# Substitutions at the interface of a minibinder with 7,8-dihydroneopterin aldolase

A glutamate set among the largely hydrophobic side chains of a short helix distinguished this site on the target, 7,8-dihydroneopterin aldolase. Beside it lay histidine-bearing strands and a proline-rich loop. All structures and changes in binding described here were computed predictions, and none was measured in the laboratory.

Target sequence: MFVQTVALKEVKFHAYHGFYPEEQLIGNHFLVDVEVTFTPKGNTEELEFTVNYEVINTVVTAEMKNTQKLLETVVKNILDQLISIYPFVTTAVVGIKKLHPPMPGEIGHSFVQLSYTSQK

Starting sequence of the 89-residue minibinder: GLLTEAKLFYKFLEKNLPELLENFKKVRGLDDEEANSTLALAYMYARKRGFSAKESAKYIFENISDKKIRENIDEVIEEFAEYLKKEEQ

In the starting model, binder helix 3 lay against that glutamate, target Glu22, while helix 4 reached the target's strands and its loop from His100 to Glu106. Every substitution was made in the binder, and each design was compared with the baseline, meaning the best design up to that point.

## The target helix and adjoining strands

The first design had phenylalanine in place of Thr38 and methionine in place of Tyr59. The threonine had touched target Leu25, while the tyrosine had lain against target Glu22, Ile26, Pro101 and Pro102 and hydrogen-bonded to Asn28. This variant was predicted to bind worse and was dropped. Phe38 still met target Leu25, but Met59 retained only Glu22 and Pro102, and binder Arg28 changed partners. A flexible thioether may have been a poor replacement for a broad ring with a polar tip.

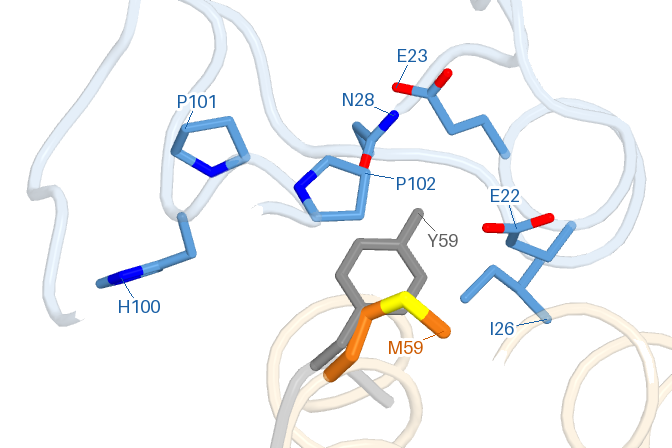
Methionine in place of Tyr59 near target Glu22, Ile26, Asn28 and Pro102, with the old side chain gray, the new one orange and target residues blue. The close-ups each come from a single predicted structure, whose polar contacts are dashed; some don't hold up in repeat predictions, and the text doesn't count them.

Next came proline in place of Arg28 and glycine in place of Asn63. The arginine had hydrogen-bonded to target His14 and the Ile26 backbone, and the asparagine to target His29 and the His100 backbone. Against the baseline, predicted binding was weaker. Pro28 made no lasting contact, while the Gly63 backbone bonded to target His14 and His29, and that of binder Ser65 to His29. These backbone bonds apparently did not make up for the lost side chains, and both new residues tend to destabilize helices.

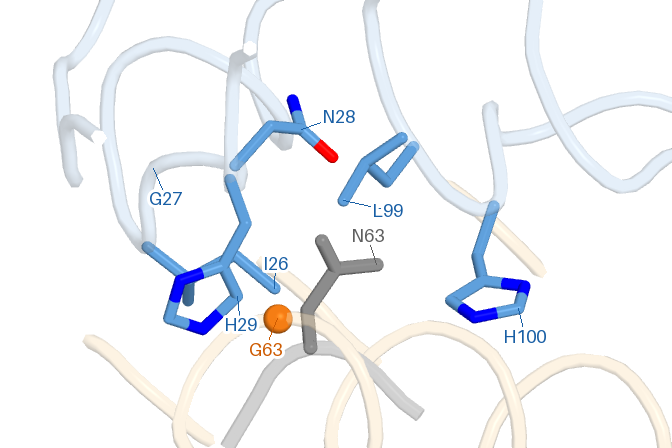
Glycine in place of Asn63, near target Asn28, His29 and His100.

Phenylalanine in place of Tyr45, which had rested on target Pro21, Glu22 and Leu25, was paired with isoleucine in place of Asn63, the partner of target His29 and His100. The modelled association was about as strong as in the baseline, which was retained. Phe45 kept the same partners, suggesting that the hydroxyl was dispensable. Ile63 preserved the backbone bond to target His29 and exchanged the His100 bond for packing against Ile26 and Asn28.

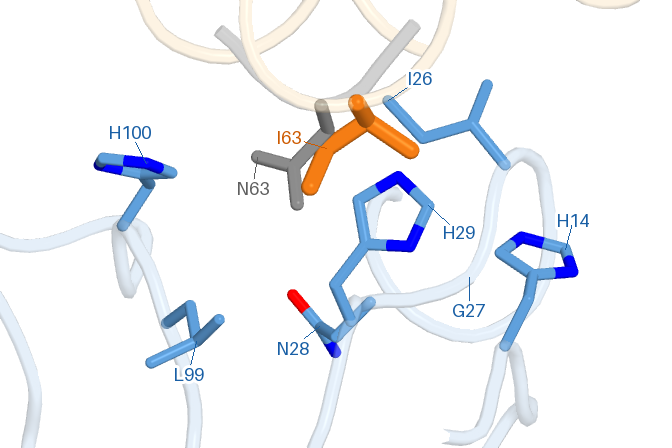
Isoleucine in place of Asn63, near target Ile26, Asn28 and His29.

## Target Glu22 and its surroundings

Another design combined valine in place of Leu41, methionine in place of Arg49 and leucine in place of Lys58. Leu41 had grazed target Leu25, and Lys58 had paired with target Glu106. Arg49 had formed a salt bridge with target Glu22, leaned on Tyr20 and hydrogen-bonded to the Pro102 backbone. The variant was set aside as a poorer predicted binder. Val41 gained packing against target Glu22 and Leu25, but Met49 only brushed the loop and Leu58 had no steady partner. Losing the salt bridges probably outweighed the new packing.

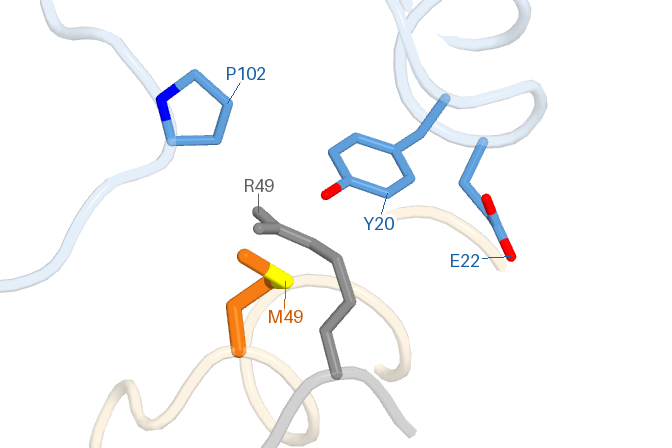
Methionine in place of Arg49, near target Tyr20, Glu22 and Pro102.

Threonine in place of Ala42, glycine in place of Arg49 and glutamine in place of Tyr59 each altered a residue touching target Glu22; the alanine had also met Leu25. Relative to the baseline, computed binding was far weaker. The binder could not be placed reliably, so no new contacts could be read. Removing the arginine and the aromatic ring together plausibly left little to span the target's helix and loop.

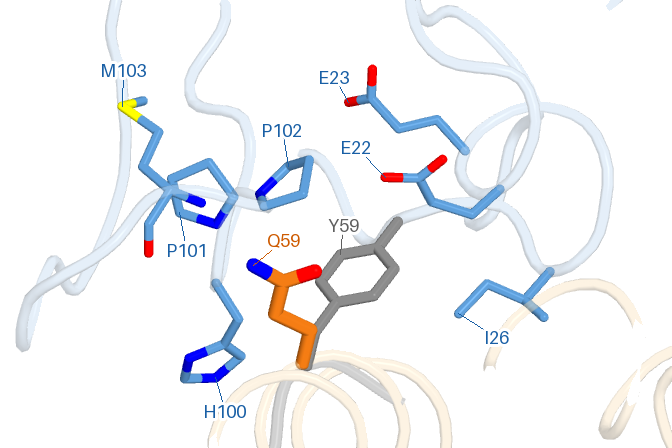
Glutamine in place of Tyr59, overlaid on the baseline pose near target Glu22, Ile26 and Pro102.

Tyrosine in place of Arg28, glycine in place of Arg49 and serine in place of Asn63 changed the polar partners of target His14, Glu22 and His29, respectively. The association was predicted to be much weaker than in the baseline, and no dependable arrangement emerged. Glycine could offer target Glu22 no countercharge and may also have loosened binder helix 3.

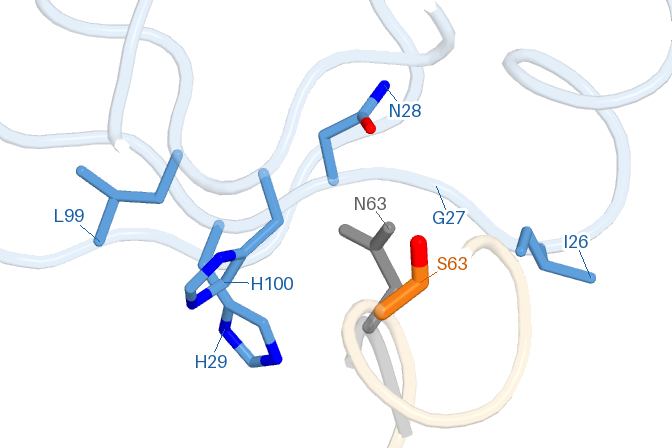
Serine in place of Asn63, overlaid on the baseline pose near target Asn28, His29 and His100.

A related design left Asn63 alone, with tyrosine in place of Arg28 and alanine in place of Arg49, again opposite target His14 and Glu22. It was predicted to bind far worse and was discarded, its position on the target uncertain. Neither the retained asparagine nor a helix-favoring alanine rescued it, which pointed to the replacement of one or both arginines.

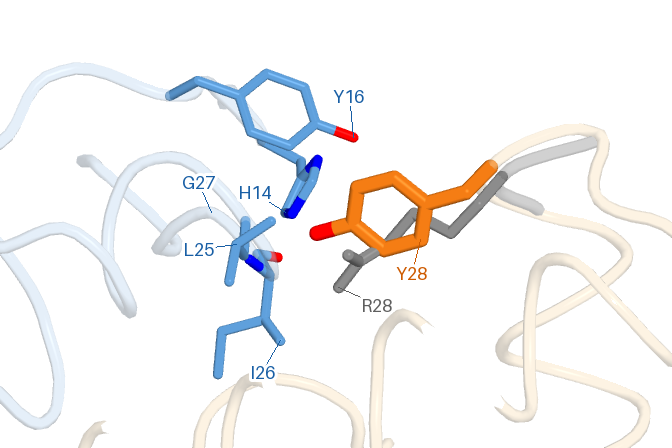
Tyrosine in place of Arg28, overlaid on the baseline pose near target His14, Tyr16 and Ile26.

## Target Leu25 and the histidines

Isoleucine in place of Thr38, which had touched target Leu25, accompanied tryptophan in place of Glu62, which had touched target His100. Compared with the baseline, predicted binding was far stronger, and both substitutions were carried forward. Ile38 stayed on target Leu25, while Trp62 spread across His29, Leu99 and His100. Binder Tyr59 and Arg70 gained hydrogen bonds to the target's Gly27 backbone and His29, respectively. The indole probably buried more surface, and isoleucine may have suited a leucine neighbor better, but their contributions were not separated.

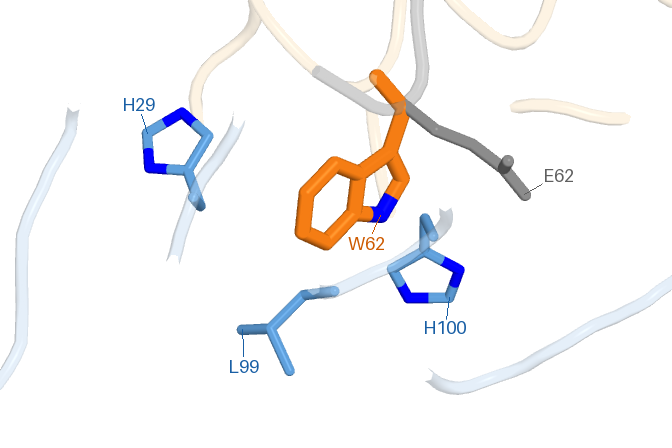
Tryptophan in place of Glu62, near target His29, Leu99 and His100.

The new baseline received methionine in place of Arg28, histidine in place of Ile38 and leucine in place of Tyr59. On the target, the arginine had bonded to His14 and Ile26, the isoleucine had touched Leu25, and the tyrosine had bonded to Gly27 and Asn28. Modelled binding was much weaker than before. Met28 lay against target Tyr16, His38 bonded to the Leu25 backbone, and Leu59 kept only Ile26 and Pro102. The loss of the arginine and tyrosine hydrogen bonds was a likely cause.

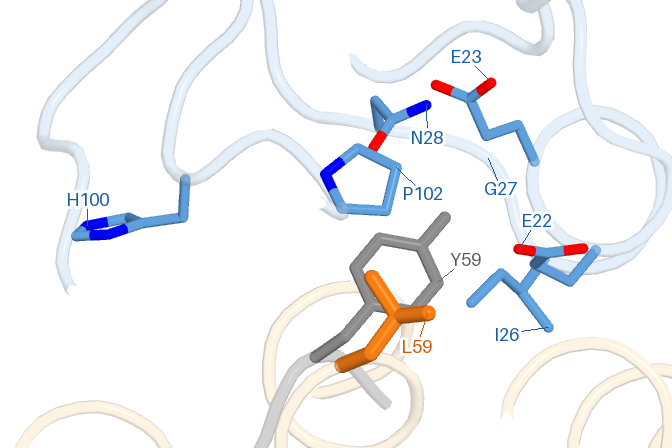
Leucine in place of Tyr59, near target Ile26, Gly27, Asn28 and Pro102.

## The proline-rich loop and neighboring helix

Tryptophan in place of Phe51 was tested with glutamine in place of Arg70. The phenylalanine had covered target Pro102, Met103 and Pro104, and the arginine had bonded to target His29. The variant bound less well in the prediction and was not kept. Trp51 no longer reached target Pro104, and Gln70 made no persistent contact. The larger ring may have fitted the loop less closely, while glutamine may have been too short to reach the histidine.

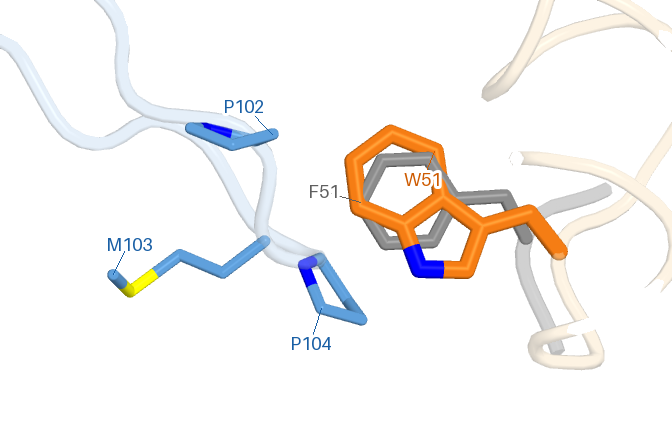
Tryptophan in place of Phe51, near target Pro102, Met103 and Pro104.

The next design put phenylalanine in place of both Tyr45, which had lain along target Pro21, Glu22 and Leu25, and Arg49, the salt-bridge partner of Glu22. Against the baseline, expected binding was far weaker, and the complex could not be modelled with confidence. Because Phe45 had been tolerated earlier, Phe49 was the likelier cause: its ring supplied neither a positive charge nor a hydrogen-bond donor.

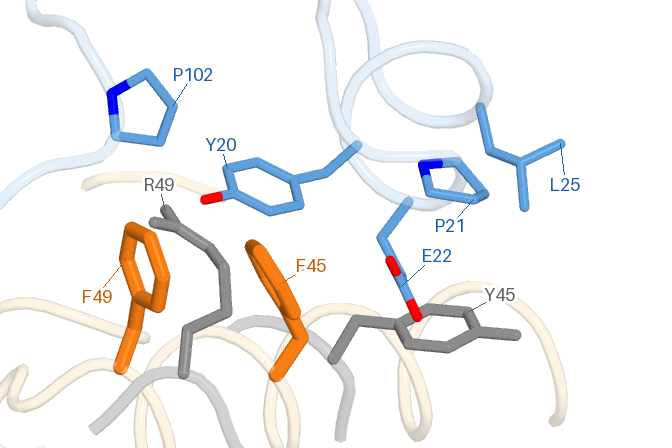
Phenylalanine in place of both Tyr45 and Arg49, near target Tyr20, Pro21, Glu22, Leu25 and Pro102.

Leucine in place of Ile38, the neighbor of target Leu25, came with threonine in place of Ala46 and leucine in place of Glu55, which had only skimmed target Glu22 and Pro104, respectively. The computed association was weaker than in the baseline. Leu38 kept its partner, Thr46 pressed on target Glu22, and Leu55 remained peripheral. Binder Ala42 lost target Glu22, and binder Arg28 traded its hydrogen bonds for one to the target's Leu25 backbone, suggesting that the binder had shifted.

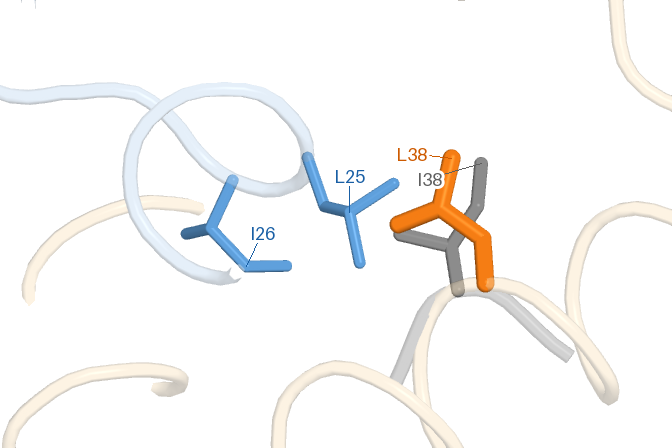
Leucine in place of Ile38, near target Leu25 and Ile26.

Glutamate in place of Ala46, at the fringe of target Glu22, was combined with leucine in place of Tyr59 and valine in place of Asn63. The tyrosine had spanned target Glu22, Ile26, Asn28 and Pro102, and the asparagine had met Ile26 and His29. This design was rejected for lower predicted affinity. Val63 behaved much as isoleucine had, but Leu59 held only target Pro102, and Glu46 sat against the like-charged Glu22. Repulsion may have lifted helix 3, since binder Ala42 also lost its packing.

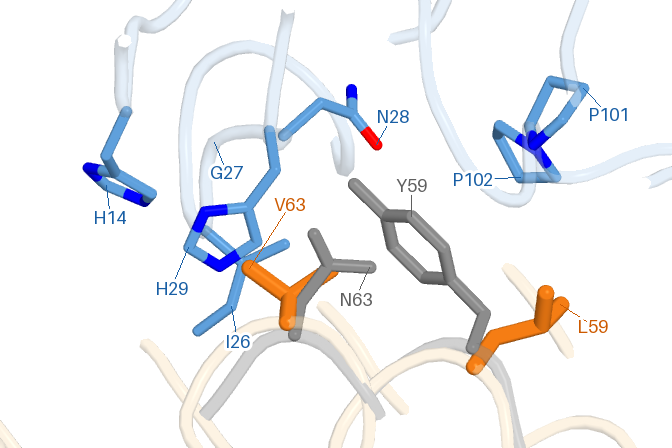
Leucine in place of Tyr59 and valine in place of Asn63, near target Ile26, Asn28, His29 and Pro102.

## The margins and center of the interface

Glycine in place of Arg28 and methionine in place of Lys58 replaced a hydrogen-bond donor to target His14 and Ile26 and the ionic partner of target Glu106. Modelled binding fell below that of the baseline. Gly28 had no stable contact, and Met58 settled against target His100. Binder Asp74 was now close to target Glu106, so the lysine may also have buffered these negative charges.

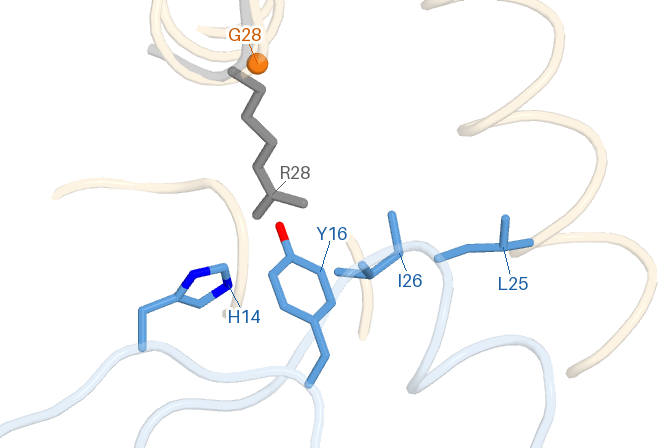
Glycine in place of Arg28, near target His14, Tyr16 and Ile26.

Valine in place of Leu39, tyrosine in place of Ala42 and serine in place of Trp62 were introduced together. Leu39 had scarcely reached target Ile26, Ala42 had nestled against Glu22, Leu25 and Ile26, and Trp62 had covered His29, Leu99 and His100. The predicted association was far weaker than in the baseline, with no trustworthy binding geometry. Tyrosine was probably too large for the alanine's space, and serine too small to replace the indole.

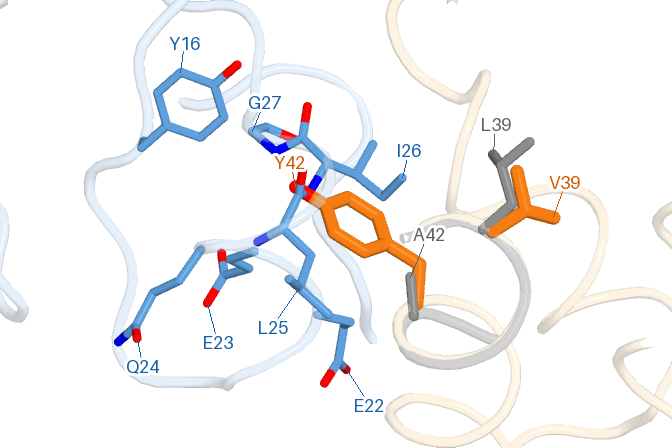
Tyrosine in place of Ala42 and valine in place of Leu39, overlaid on the baseline pose near target Glu22, Leu25 and Ile26.

Glutamate in place of Asn36, leucine in place of Phe61 and valine in place of Ile77 changed residues that had made no steady contact with the target. The variant was predicted to bind better and became the baseline. None of the new side chains engaged the target either, although binder Tyr59 regained target Pro101 and binder Trp62 added a hydrogen bond to target His100. Direct contacts at the substituted positions did not explain the gain; subtle repacking within the binder was one possibility.

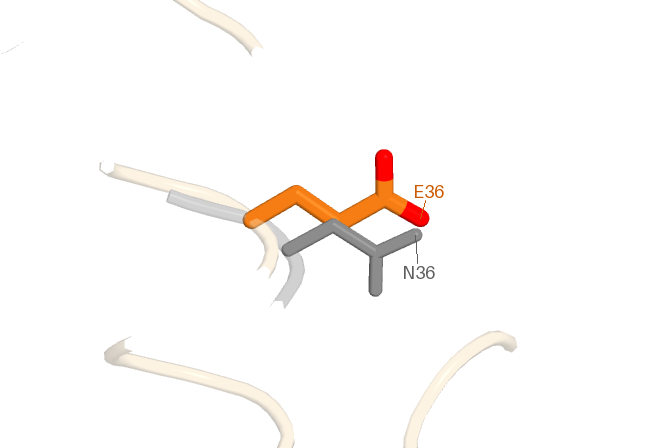
Glutamate in place of Asn36, with no target residue near enough to be drawn.

Lysine in place of Ala46, histidine in place of Tyr59 and phenylalanine in place of Ile60 followed. The alanine had grazed target Glu22, the tyrosine had bridged the target's helix and loop, and the isoleucine had touched target Ile26. Versus the baseline, computed binding was far weaker. Lys46 made only glancing contacts, without a salt bridge, His59 retained just target Pro102, and Phe60 met Glu22 and Ile26. The smaller ring at position 59 probably could not sustain the tyrosine's network, and added bulk nearby may have compounded the loss.

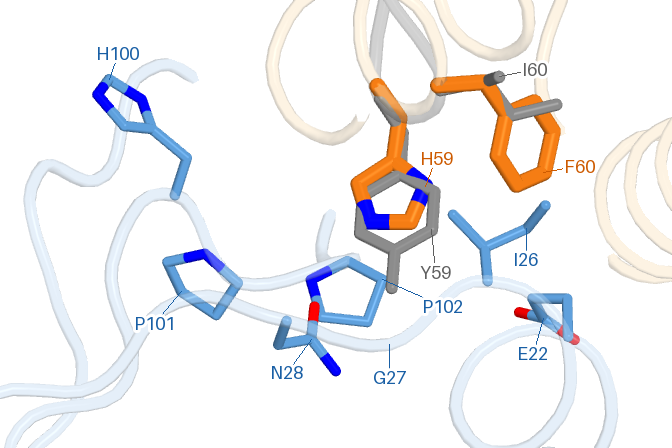
Histidine in place of Tyr59 and phenylalanine in place of Ile60, near target Glu22, Ile26, Asn28 and Pro102.

Leucine in place of Ala42, alanine in place of Arg49 and asparagine in place of Arg70 altered, respectively, the close packing on the target helix, the salt bridge to target Glu22 and a hydrogen bond to target His29. Binding was expected to be much weaker than in the baseline, and the binder's placement was unresolved. Crowding at position 42 and loss of charge at position 49 were both plausible causes, consistent with earlier designs.

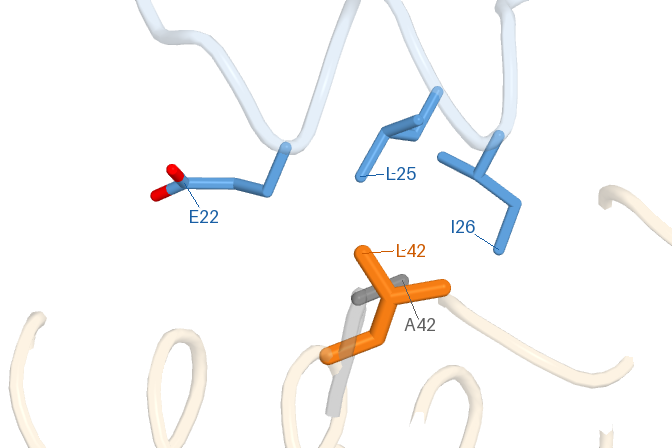
Leucine in place of Ala42, near target Glu22, Leu25 and Ile26.

## The interface as a whole

The best design overall carried Glu36, Ile38, Leu61, Trp62 and Val77. Its interface was modelled with confidence, and it was predicted to bind far better than the starting design.

Final sequence: GLLTEAKLFYKFLEKNLPELLENFKKVRGLDDEEAESILALAYMYARKRGFSAKESAKYILWNISDKKIRENIDEVVEEFAEYLKKEEQ

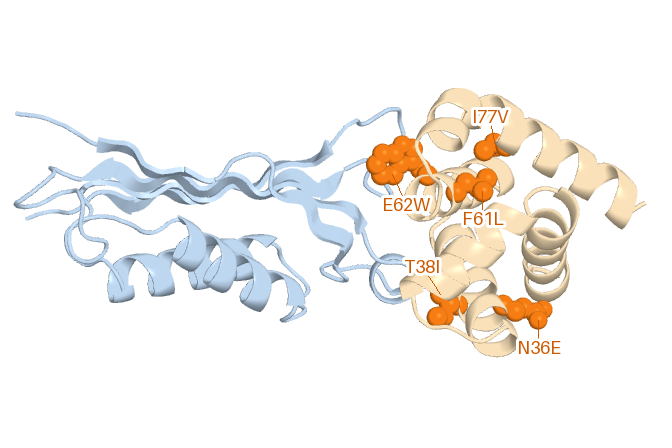
The final complex, with the target pale blue, the binder pale orange and side chains differing from the start shown as orange spheres.

Because substitutions always came in groups, preferences at single positions remained inferences. The predictions favored arginine at binder position 49, pairing with target Glu22, and tyrosine at 59, packing between helix and loop while bonding to target Gly27 and Asn28. Every design that replaced either fared worse. They also favored tryptophan at 62, over target His29, Leu99 and His100, together with isoleucine at 38 against target Leu25. Around these, the preferred binder kept Arg28, Lys58 and Arg70 for target His14, Glu106 and His29, and Phe51 for the proline-rich loop. Position 45 accepted phenylalanine as well as tyrosine, and position 63 accepted isoleucine with its backbone bond intact.

The predictions disfavored side chains larger than alanine at binder positions 42 and 46, negative charge beside target Glu22, and the exchange of long, positively charged interface residues for small or nonpolar ones.